Q: The target is the OB-fold domain-containing Gp5/type VI secretion system Vgr protein from Eubacteriales, possibly just one domain of it: MELENIVARMVQIGRVSSVDEAGRRVRVILSETGIVSDWLPYLSRFRHNLPDQLPKINDRVVVLYLPVADGDGFVLGVLP

The starting design is a 74-residue minibinder: MEEEKRRVRREFRELVERNPELAELIEKQFERGVGVVEELSEEYGVSPEDMERNLIEMGELFIALVRRLLRRRQ

Modelled complex:
Amino acid sequence: MELENIVARMVQIGRVSSVDEAGRRVRVILSETGIVSDWLPYLSRFRHNLPDQLPKINDRVVVLYLPVADGDGFVLGVLP
Amino acid sequence: MEEEKRRVRREFRELVERNPELAELIEKQFERGVGVVEELSEEYGVSPEDMERNLIEMGELFIALVRRLLRRRQ
């Protein structure tokens, strides 16, 4: 049950709340729960002709995220 | 790229087969991730070849995250 709920929410939409430009990572307010994620990288390898510019505060993003204690994941991309 | 694509497909199939109680949820979330990459590719005019590279990389990361989750349960 708990594991099923975690898997069911791995792909999520949220809004950027913080940006760490030097670290190329962001924190995101997840729309379904209102929870603020841990720092999530904006991976350069996921930029095969997708924009490499870091998301900005209040950008809508899609993340692949494990909502568990150590909060692991990454940004899939910025929604228009 | 063909070798990486085949590896991701094999590993994804193993993941689903080894975890039948989660299989439907894993497949649904993976399909959701695929849809996101396709939508972003369309939005930004990404070629089919580059979209496939992005899908392979998303697949690798997805599998790694699920594996990490399952190890923590142990």

What is the site like?

A: The binder's second and third helices cover the target's N-terminal helix, a hydrophobic strand surface including Leu64, Phe74 and Leu76, and loops carrying Phe46, Arg47, His48, Asp70 and Asp72. Every structure and outcome here is computed, not measured. Each mutant changes the binder and is compared with the parent sequence, the best design so far.

Q: Take alanine in place of Val37, methionine in place of Arg53 and valine in place of Leu70. Is the prediction stronger binding, weaker binding or no change?

A: Much weaker predicted binding, with no reliable pose. In the parent, Val37 rests on the target's Phe46 and Arg53 on its His48, while Leu70 only grazes its Leu3. Reduced cover over the Phe46 loop may be responsible.

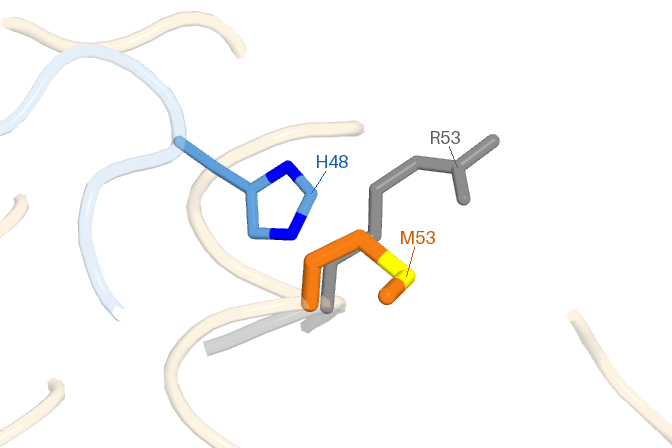
Methionine in place of Arg53 near the target's His48, overlaid on the parent's pose, with the old side chain gray, the new one orange and target residues blue. Dashes in these pictures mark polar contacts in a single prediction; the text counts only contacts that most of the models share.

Q: Categorise tryptophan in place of Arg32, tyrosine in place of Glu57 and arginine in place of Leu65: affinity-enhancing, reducing or neutral?

A: Strongly affinity-reducing, by prediction, and the placement is uncertain. Arg32 hydrogen-bonds to the target's Val11 backbone and Glu57 to its His48. Leu65 nestles among the target's Leu64, Leu66 and Phe74, where burying a charge is probably costly.

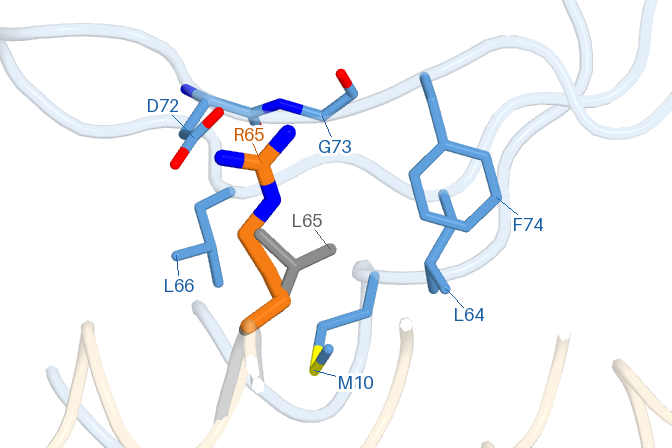
Arginine in place of Leu65, overlaid on the parent's pose, among the target's Leu64, Leu66 and Phe74.

Q: What about methionine in place of Glu43 and phenylalanine in place of Tyr44? Worth it?

A: Probably not; binding is predicted to fall sharply, without a dependable pose. Glu43 lies against the target's Pro80. Tyr44 touches the target's Leu50 and Pro51 and hydrogen-bonds to its Val78 backbone, a bond that phenylalanine, lacking the hydroxyl, presumably loses.

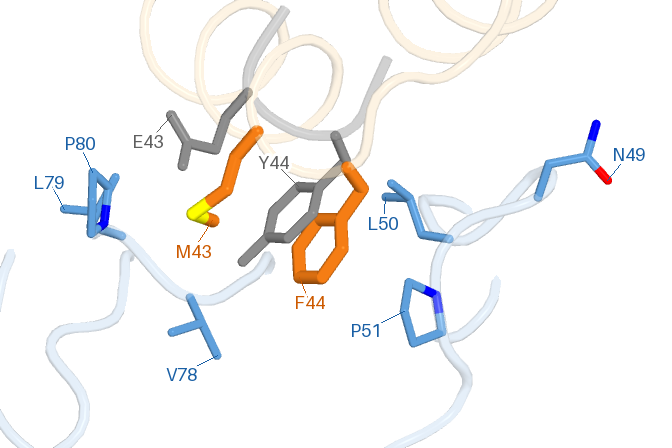
Phenylalanine in place of Tyr44 and methionine in place of Glu43, with the target's Leu50, Pro51, Val78 and Pro80.

Q: Sort lysine in place of Asp50 with alanine in place of Val66: stronger, weaker or unchanged?

A: Far weaker in the model, which finds no convincing arrangement. Asp50 hydrogen-bonds to the target's Asn49, and Val66 covers its Met10. Either the charge reversal or the smaller hydrophobic side chain could hurt.

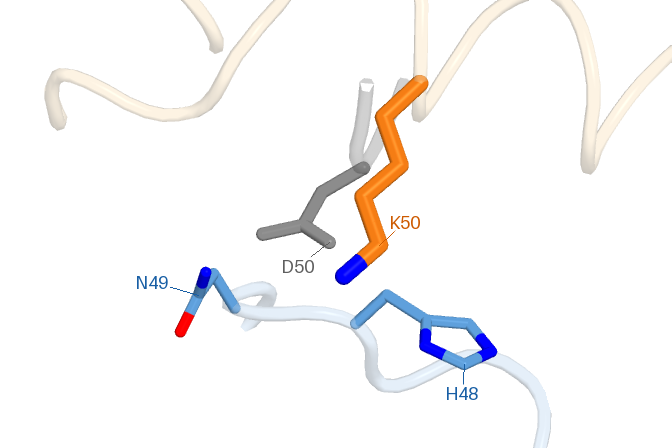
Lysine in place of Asp50, overlaid on the parent's pose, beside the target's His48 and Asn49.

Q: Which category fits glutamate in place of Leu22, lysine in place of Arg32 and glycine in place of Arg53?

A: Affinity-reducing, as computed. Lys32 preserves the hydrogen bond to the target's Val11 backbone. But Glu22 keeps the target's Leu3 while losing its Glu4, perhaps through charge repulsion, and Gly53 scarcely reaches its His48. The binder's Met58 also leaves the target's Phe46, and a few new contacts elsewhere apparently don't compensate.

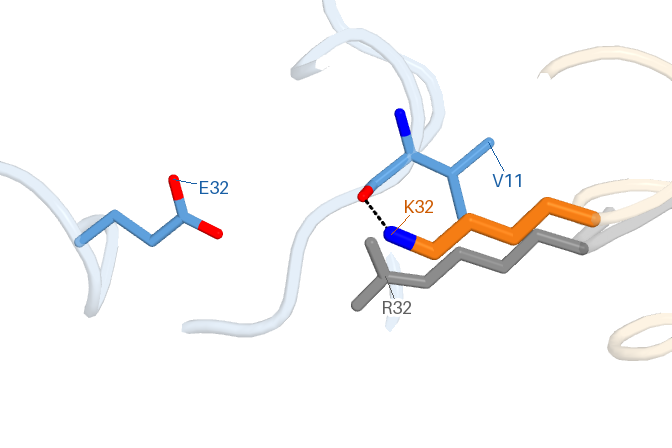
Lysine in place of Arg32, with the target's Val11 and Glu32.

Q: Is it worth trying glutamate in place of Val46, tryptophan in place of Asn54 and histidine in place of Phe62?

A: Probably not; a large loss of binding is expected, and the pose is unresolved. Val46 touches the target's Asn49 and Leu50, Asn54 hydrogen-bonds to its His48 backbone, and Phe62 covers its Met10 and Leu64. The mutant plausibly crowds that backbone bond while making two nonpolar contacts polar.

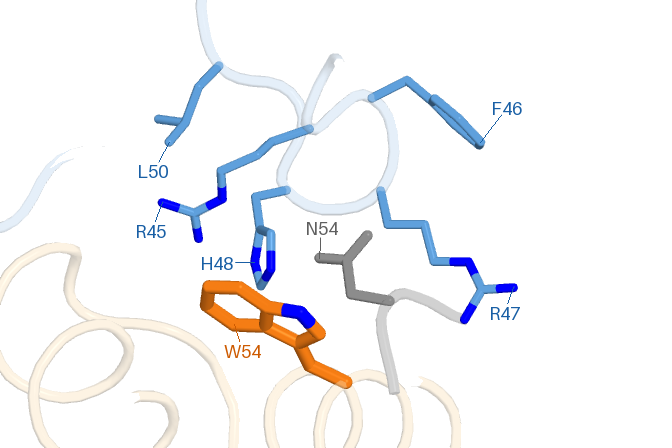
Tryptophan in place of Asn54, by the target's Phe46, Arg47 and His48.

Q: Which bin takes asparagine in place of Leu40, glutamine in place of Glu57 and isoleucine in place of Leu65?

A: Much weaker predicted binding, with no trustworthy placement. Leu40 lies over the target's Gly77, and Glu57 beside its Arg45, where a negative charge should help. Isoleucine stays hydrophobic but branches nearer the backbone, so it may fit Leu65's pocket poorly.

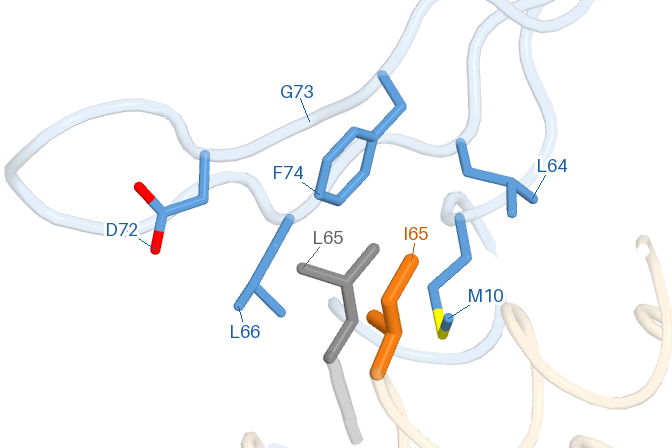
Isoleucine in place of Leu65, among the target's Met10, Leu64, Leu66 and Phe74.

Q: Categorise tryptophan in place of Val36 with valine in place of Leu65.

A: Strongly affinity-reducing in the prediction, leaving the pose in doubt. Val36 fits against the target's Val62 and Leu76. Tryptophan may overfill that space, while valine may underfill the one at position 65.

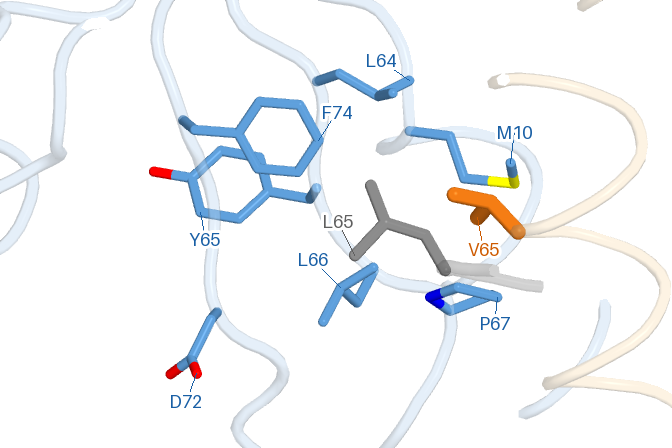
Valine in place of Leu65, with the target's Leu64, Leu66 and Phe74.

Q: Would serine in place of Val36, leucine in place of Asp50 and serine in place of Arg53 pay off?

A: Probably not; predicted binding drops steeply and no clear pose emerges. Serine offers little hydrophobic surface to the target's Val62 and Leu76, leucine's side chain cannot hydrogen-bond to its Asn49, and Ser53 has less reach toward its His48. Any of these could contribute.

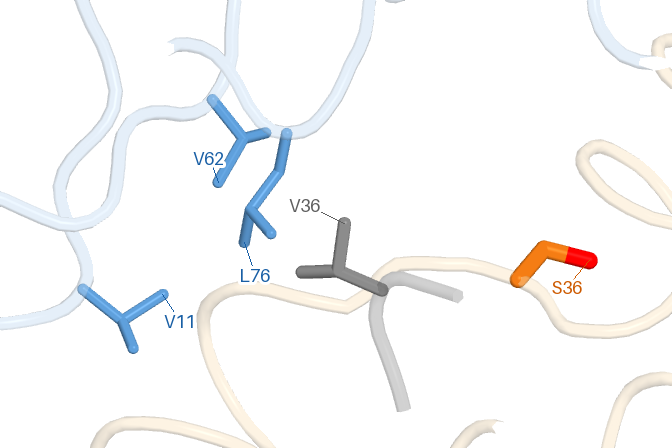
Serine in place of Val36, overlaid on the parent's pose, near the target's Val11, Val62 and Leu76.

Q: Stronger, weaker or unchanged with phenylalanine in place of both Tyr44 and Leu65?

A: Far weaker, the model suggests, with no settled arrangement. The hydroxyl that likely bonds to the target's Val78 is removed again, and a rigid ring must fit between its Leu64, Leu66 and Phe74. The two effects can't be separated.

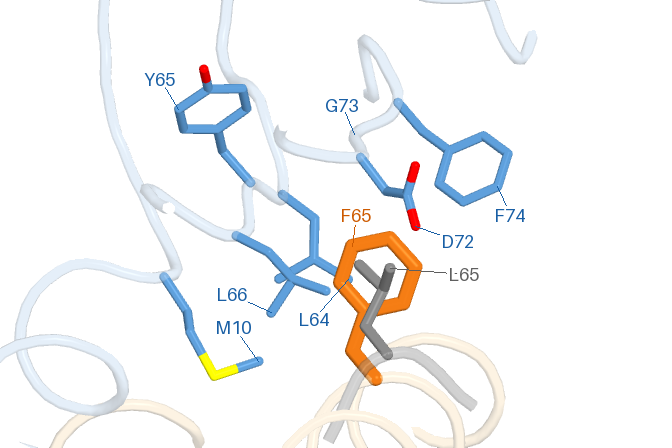
Phenylalanine in place of Leu65, among the target's Leu64, Leu66 and Phe74.

Q: How would you classify valine in place of Leu25 with lysine in place of Arg32?

A: Predicted to be affinity-enhancing, so this becomes the parent sequence. Val25 retains the target's Glu4 and Val7 and adds its Ala8, while Lys32 keeps the Val11 backbone bond. The binder's Leu65 gains the target's Met10, and its Arg72 trades a salt bridge with the target's Asp70 for a bond to the Ala69 backbone. Valine may seat the helices more snugly, though neither replacement appears alone.

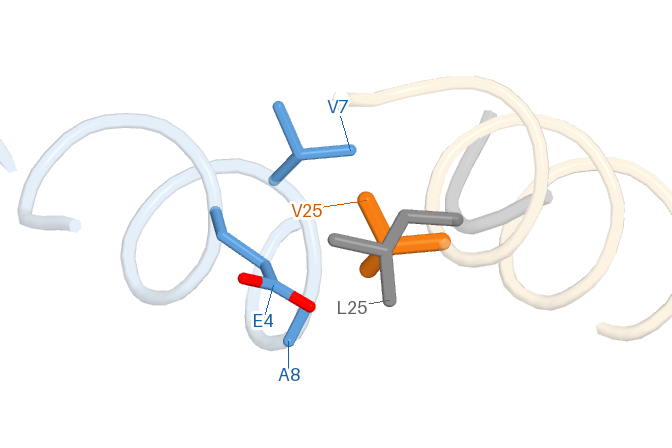
Valine in place of Leu25, against the target's Glu4, Val7 and Ala8.

Q: Consider lysine in place of Leu22, tyrosine in place of Val46 and histidine in place of Arg68. Worth it?

A: Probably not; much poorer binding is predicted, with no credible pose. Leu22 covers the target's Leu3, and Arg68 forms a salt bridge with its Asp72 that mostly neutral histidine is unlikely to keep. Val46 now only brushes the target, so tyrosine's role is unclear.

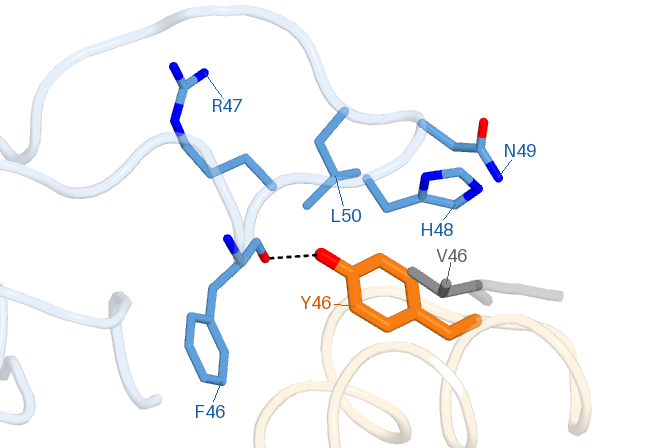
Tyrosine in place of Val46, near the target's His48, Asn49 and Leu50.

Q: Sort tyrosine in place of Leu61, phenylalanine in place of Leu65 and histidine in place of Arg72.

A: Much weaker predicted binding. Tyr61 still meets the target's Phe74, but Phe65 loses that residue and Asp72 while gaining Gly73. His72 touches the target's Val68 instead of bonding to its Ala69 backbone, and the binder's Glu57 leaves the target's Phe46. The larger rings may disturb the fit.

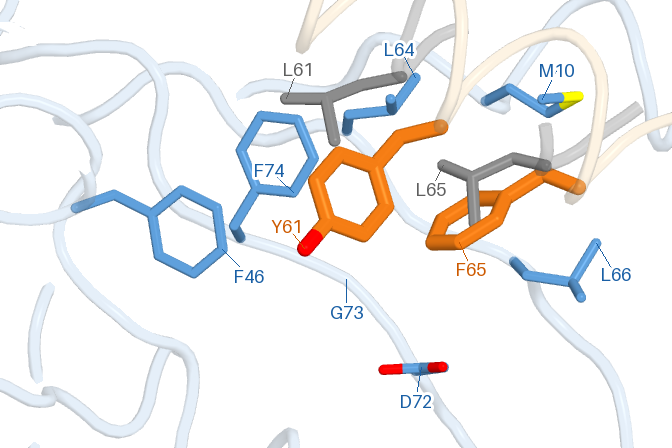
Phenylalanine in place of Leu65 and tyrosine in place of Leu61, with the target's Met10, Leu64, Leu66 and Phe74.

Q: Enhancing, reducing or neutral: asparagine in place of Leu22 with phenylalanine in place of Asn54?

A: Strongly reducing for computed affinity, and the pose is uncertain. Asparagine is a poor partner for the target's Leu3, and phenylalanine's ring cannot reproduce Asn54's bond to the target's His48 backbone. Both may matter.

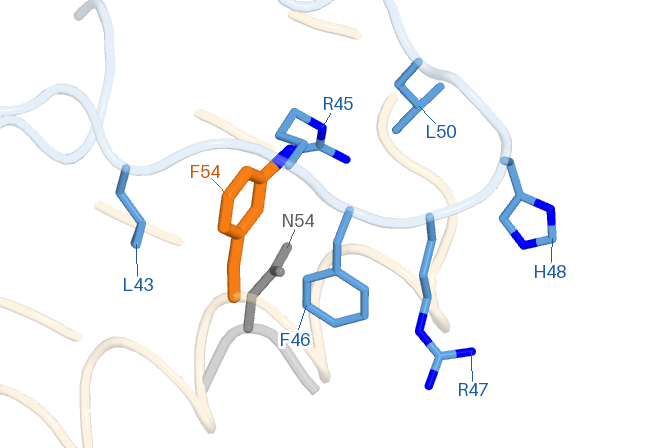
Phenylalanine in place of Asn54, by the target's Phe46, Arg47 and His48.

Q: Are glycine in place of Lys32, aspartate in place of Asn54 and serine in place of Arg73 worthwhile?

A: Probably not; binding is expected to fall heavily, with no firm placement. Glycine has no side chain to reach the target's Val11 and can loosen a helix. Serine may fall short of the target's Leu3, which Arg73 touches. Aspartate alters the bonding options at the target's His48, but its share is unknown.

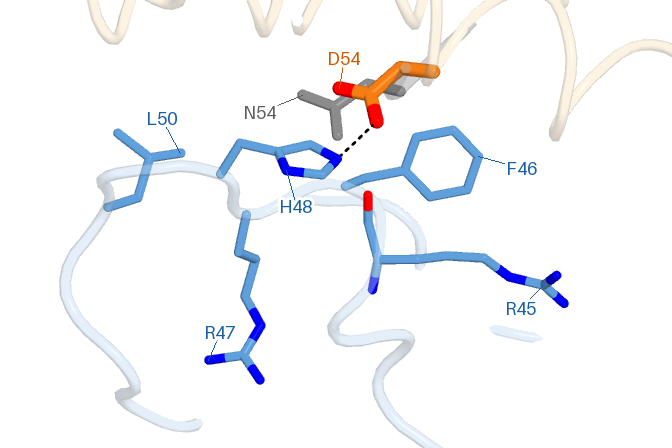
Aspartate in place of Asn54, near the target's Arg45, Arg47 and His48.

Q: Which bin for glutamate in place of Ile26, arginine in place of Leu40 and leucine in place of Asp50?

A: Far weaker by prediction, and no pose is convincing. Ile26 only skims the target's Val7. Arginine may be too long and polar to lie over the target's Gly77 as Leu40 does, and Asp50's bond to its Asn49 is presumably lost.

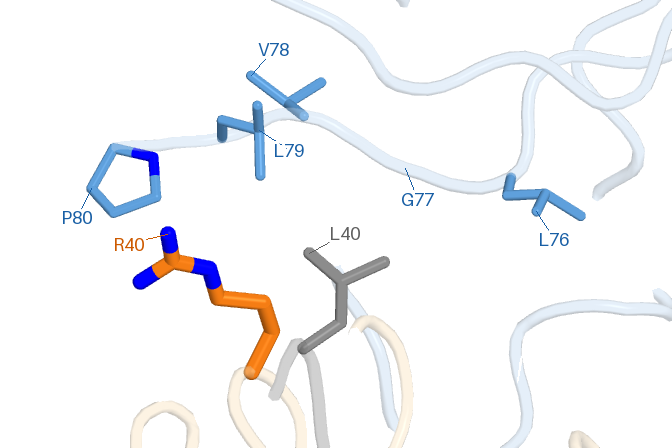
Arginine in place of Leu40, overlaid on the parent's pose, near the target's Leu76, Gly77 and Val78.

Q: Categorise aspartate in place of Asn54, phenylalanine in place of Met58 and methionine in place of Ala64.

A: Affinity-enhancing in the prediction, and all three carry forward into the parent sequence. Asp54 exchanges the bond to the target's His48 for a backbone bond and salt bridge with its Arg47. Phe58 extends from the target's Phe46 to its Leu64 and Leu76, and Met64 reaches its Phe74, where alanine had no steady contact. The target's His48 now meets the binder's Val37, Leu40 and Tyr44 instead of Asp50 and Arg53. Charge pairing and fuller hydrophobic packing plausibly cooperate, but aspartate also appeared in a losing mutant, and no replacement earns sole credit.

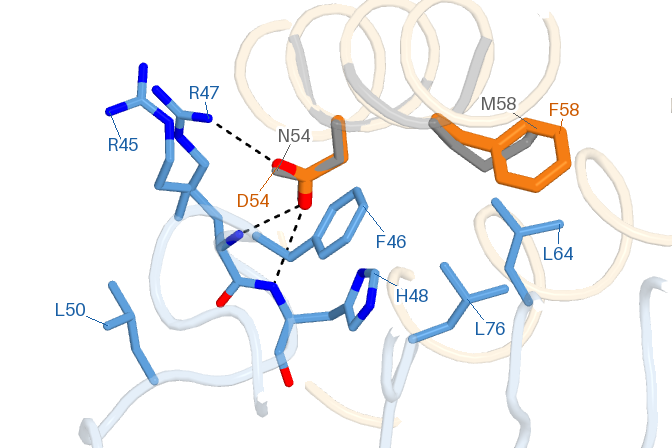
Aspartate in place of Asn54 and phenylalanine in place of Met58, with the target's Phe46, Arg47, Leu64 and Leu76.

Q: And methionine in place of Gln29 with histidine in place of Arg73? Worth it?

A: Probably not; predicted binding falls sharply and the pose becomes unreliable. Gln29 hydrogen-bonds to the target's backbone at Ala8, Met10 and Val11, which methionine cannot mimic. Histidine probably also forfeits Arg73's salt bridge with the target's Glu2.

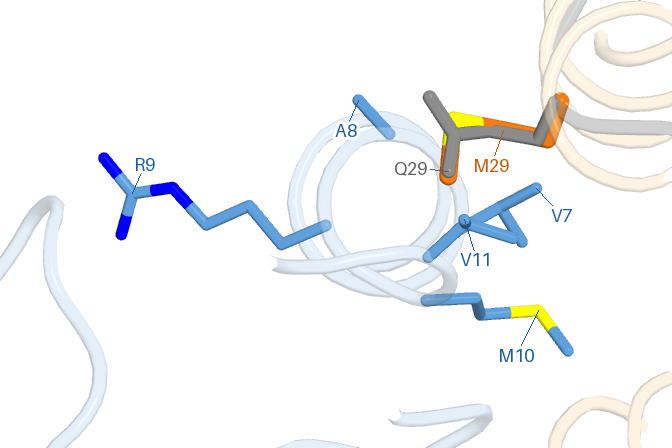
Methionine in place of Gln29, overlaid on the parent's pose, near the target's Ala8, Met10 and Val11.

Q: Which design is best overall?

A: The one carrying Val25, Lys32, Asp54, Phe58 and Met64, predicted to bind far better than the start, with a confidently modelled interface: MEEEKRRVRREFRELVERNPELAEVIEKQFEKGVGVVEELSEEYGVSPEDMERDLIEFGELFIMLVRRLLRRRQ

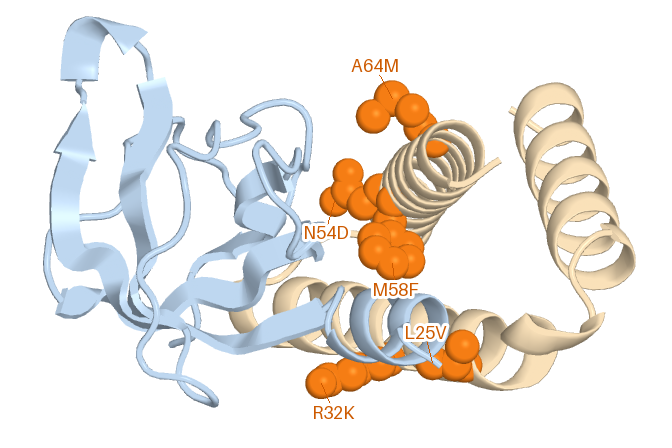
The final complex, with the target pale blue, the binder pale orange and side chains that differ from the start as orange spheres.

Q: What does this target want from a binder?

A: The predictions favor a closely fitted hydrophobic centre: the binder's Val36, Phe58, Leu61, Phe62, Met64 and Leu65 over the target's Met10, Phe46, Val62, Leu64 and Phe74, with Leu22, Val25 and Leu69 against its N-terminal helix. Around that, they favor side chains that hydrogen-bond to the target's backbone, namely Gln29, Lys32 and Tyr44. Charges should complement: the binder's Asp54 and Glu57 face the target's Arg47 and Arg45, while its Arg68 and Arg73 face Asp72 and Glu2.

They disfavor polar residues at binder positions 22 and 40, large rings at 54, resizing Val36, removing backbone bonds and every replacement tried for Leu65. Since the replacements always come in groups, each of these preferences remains an inference.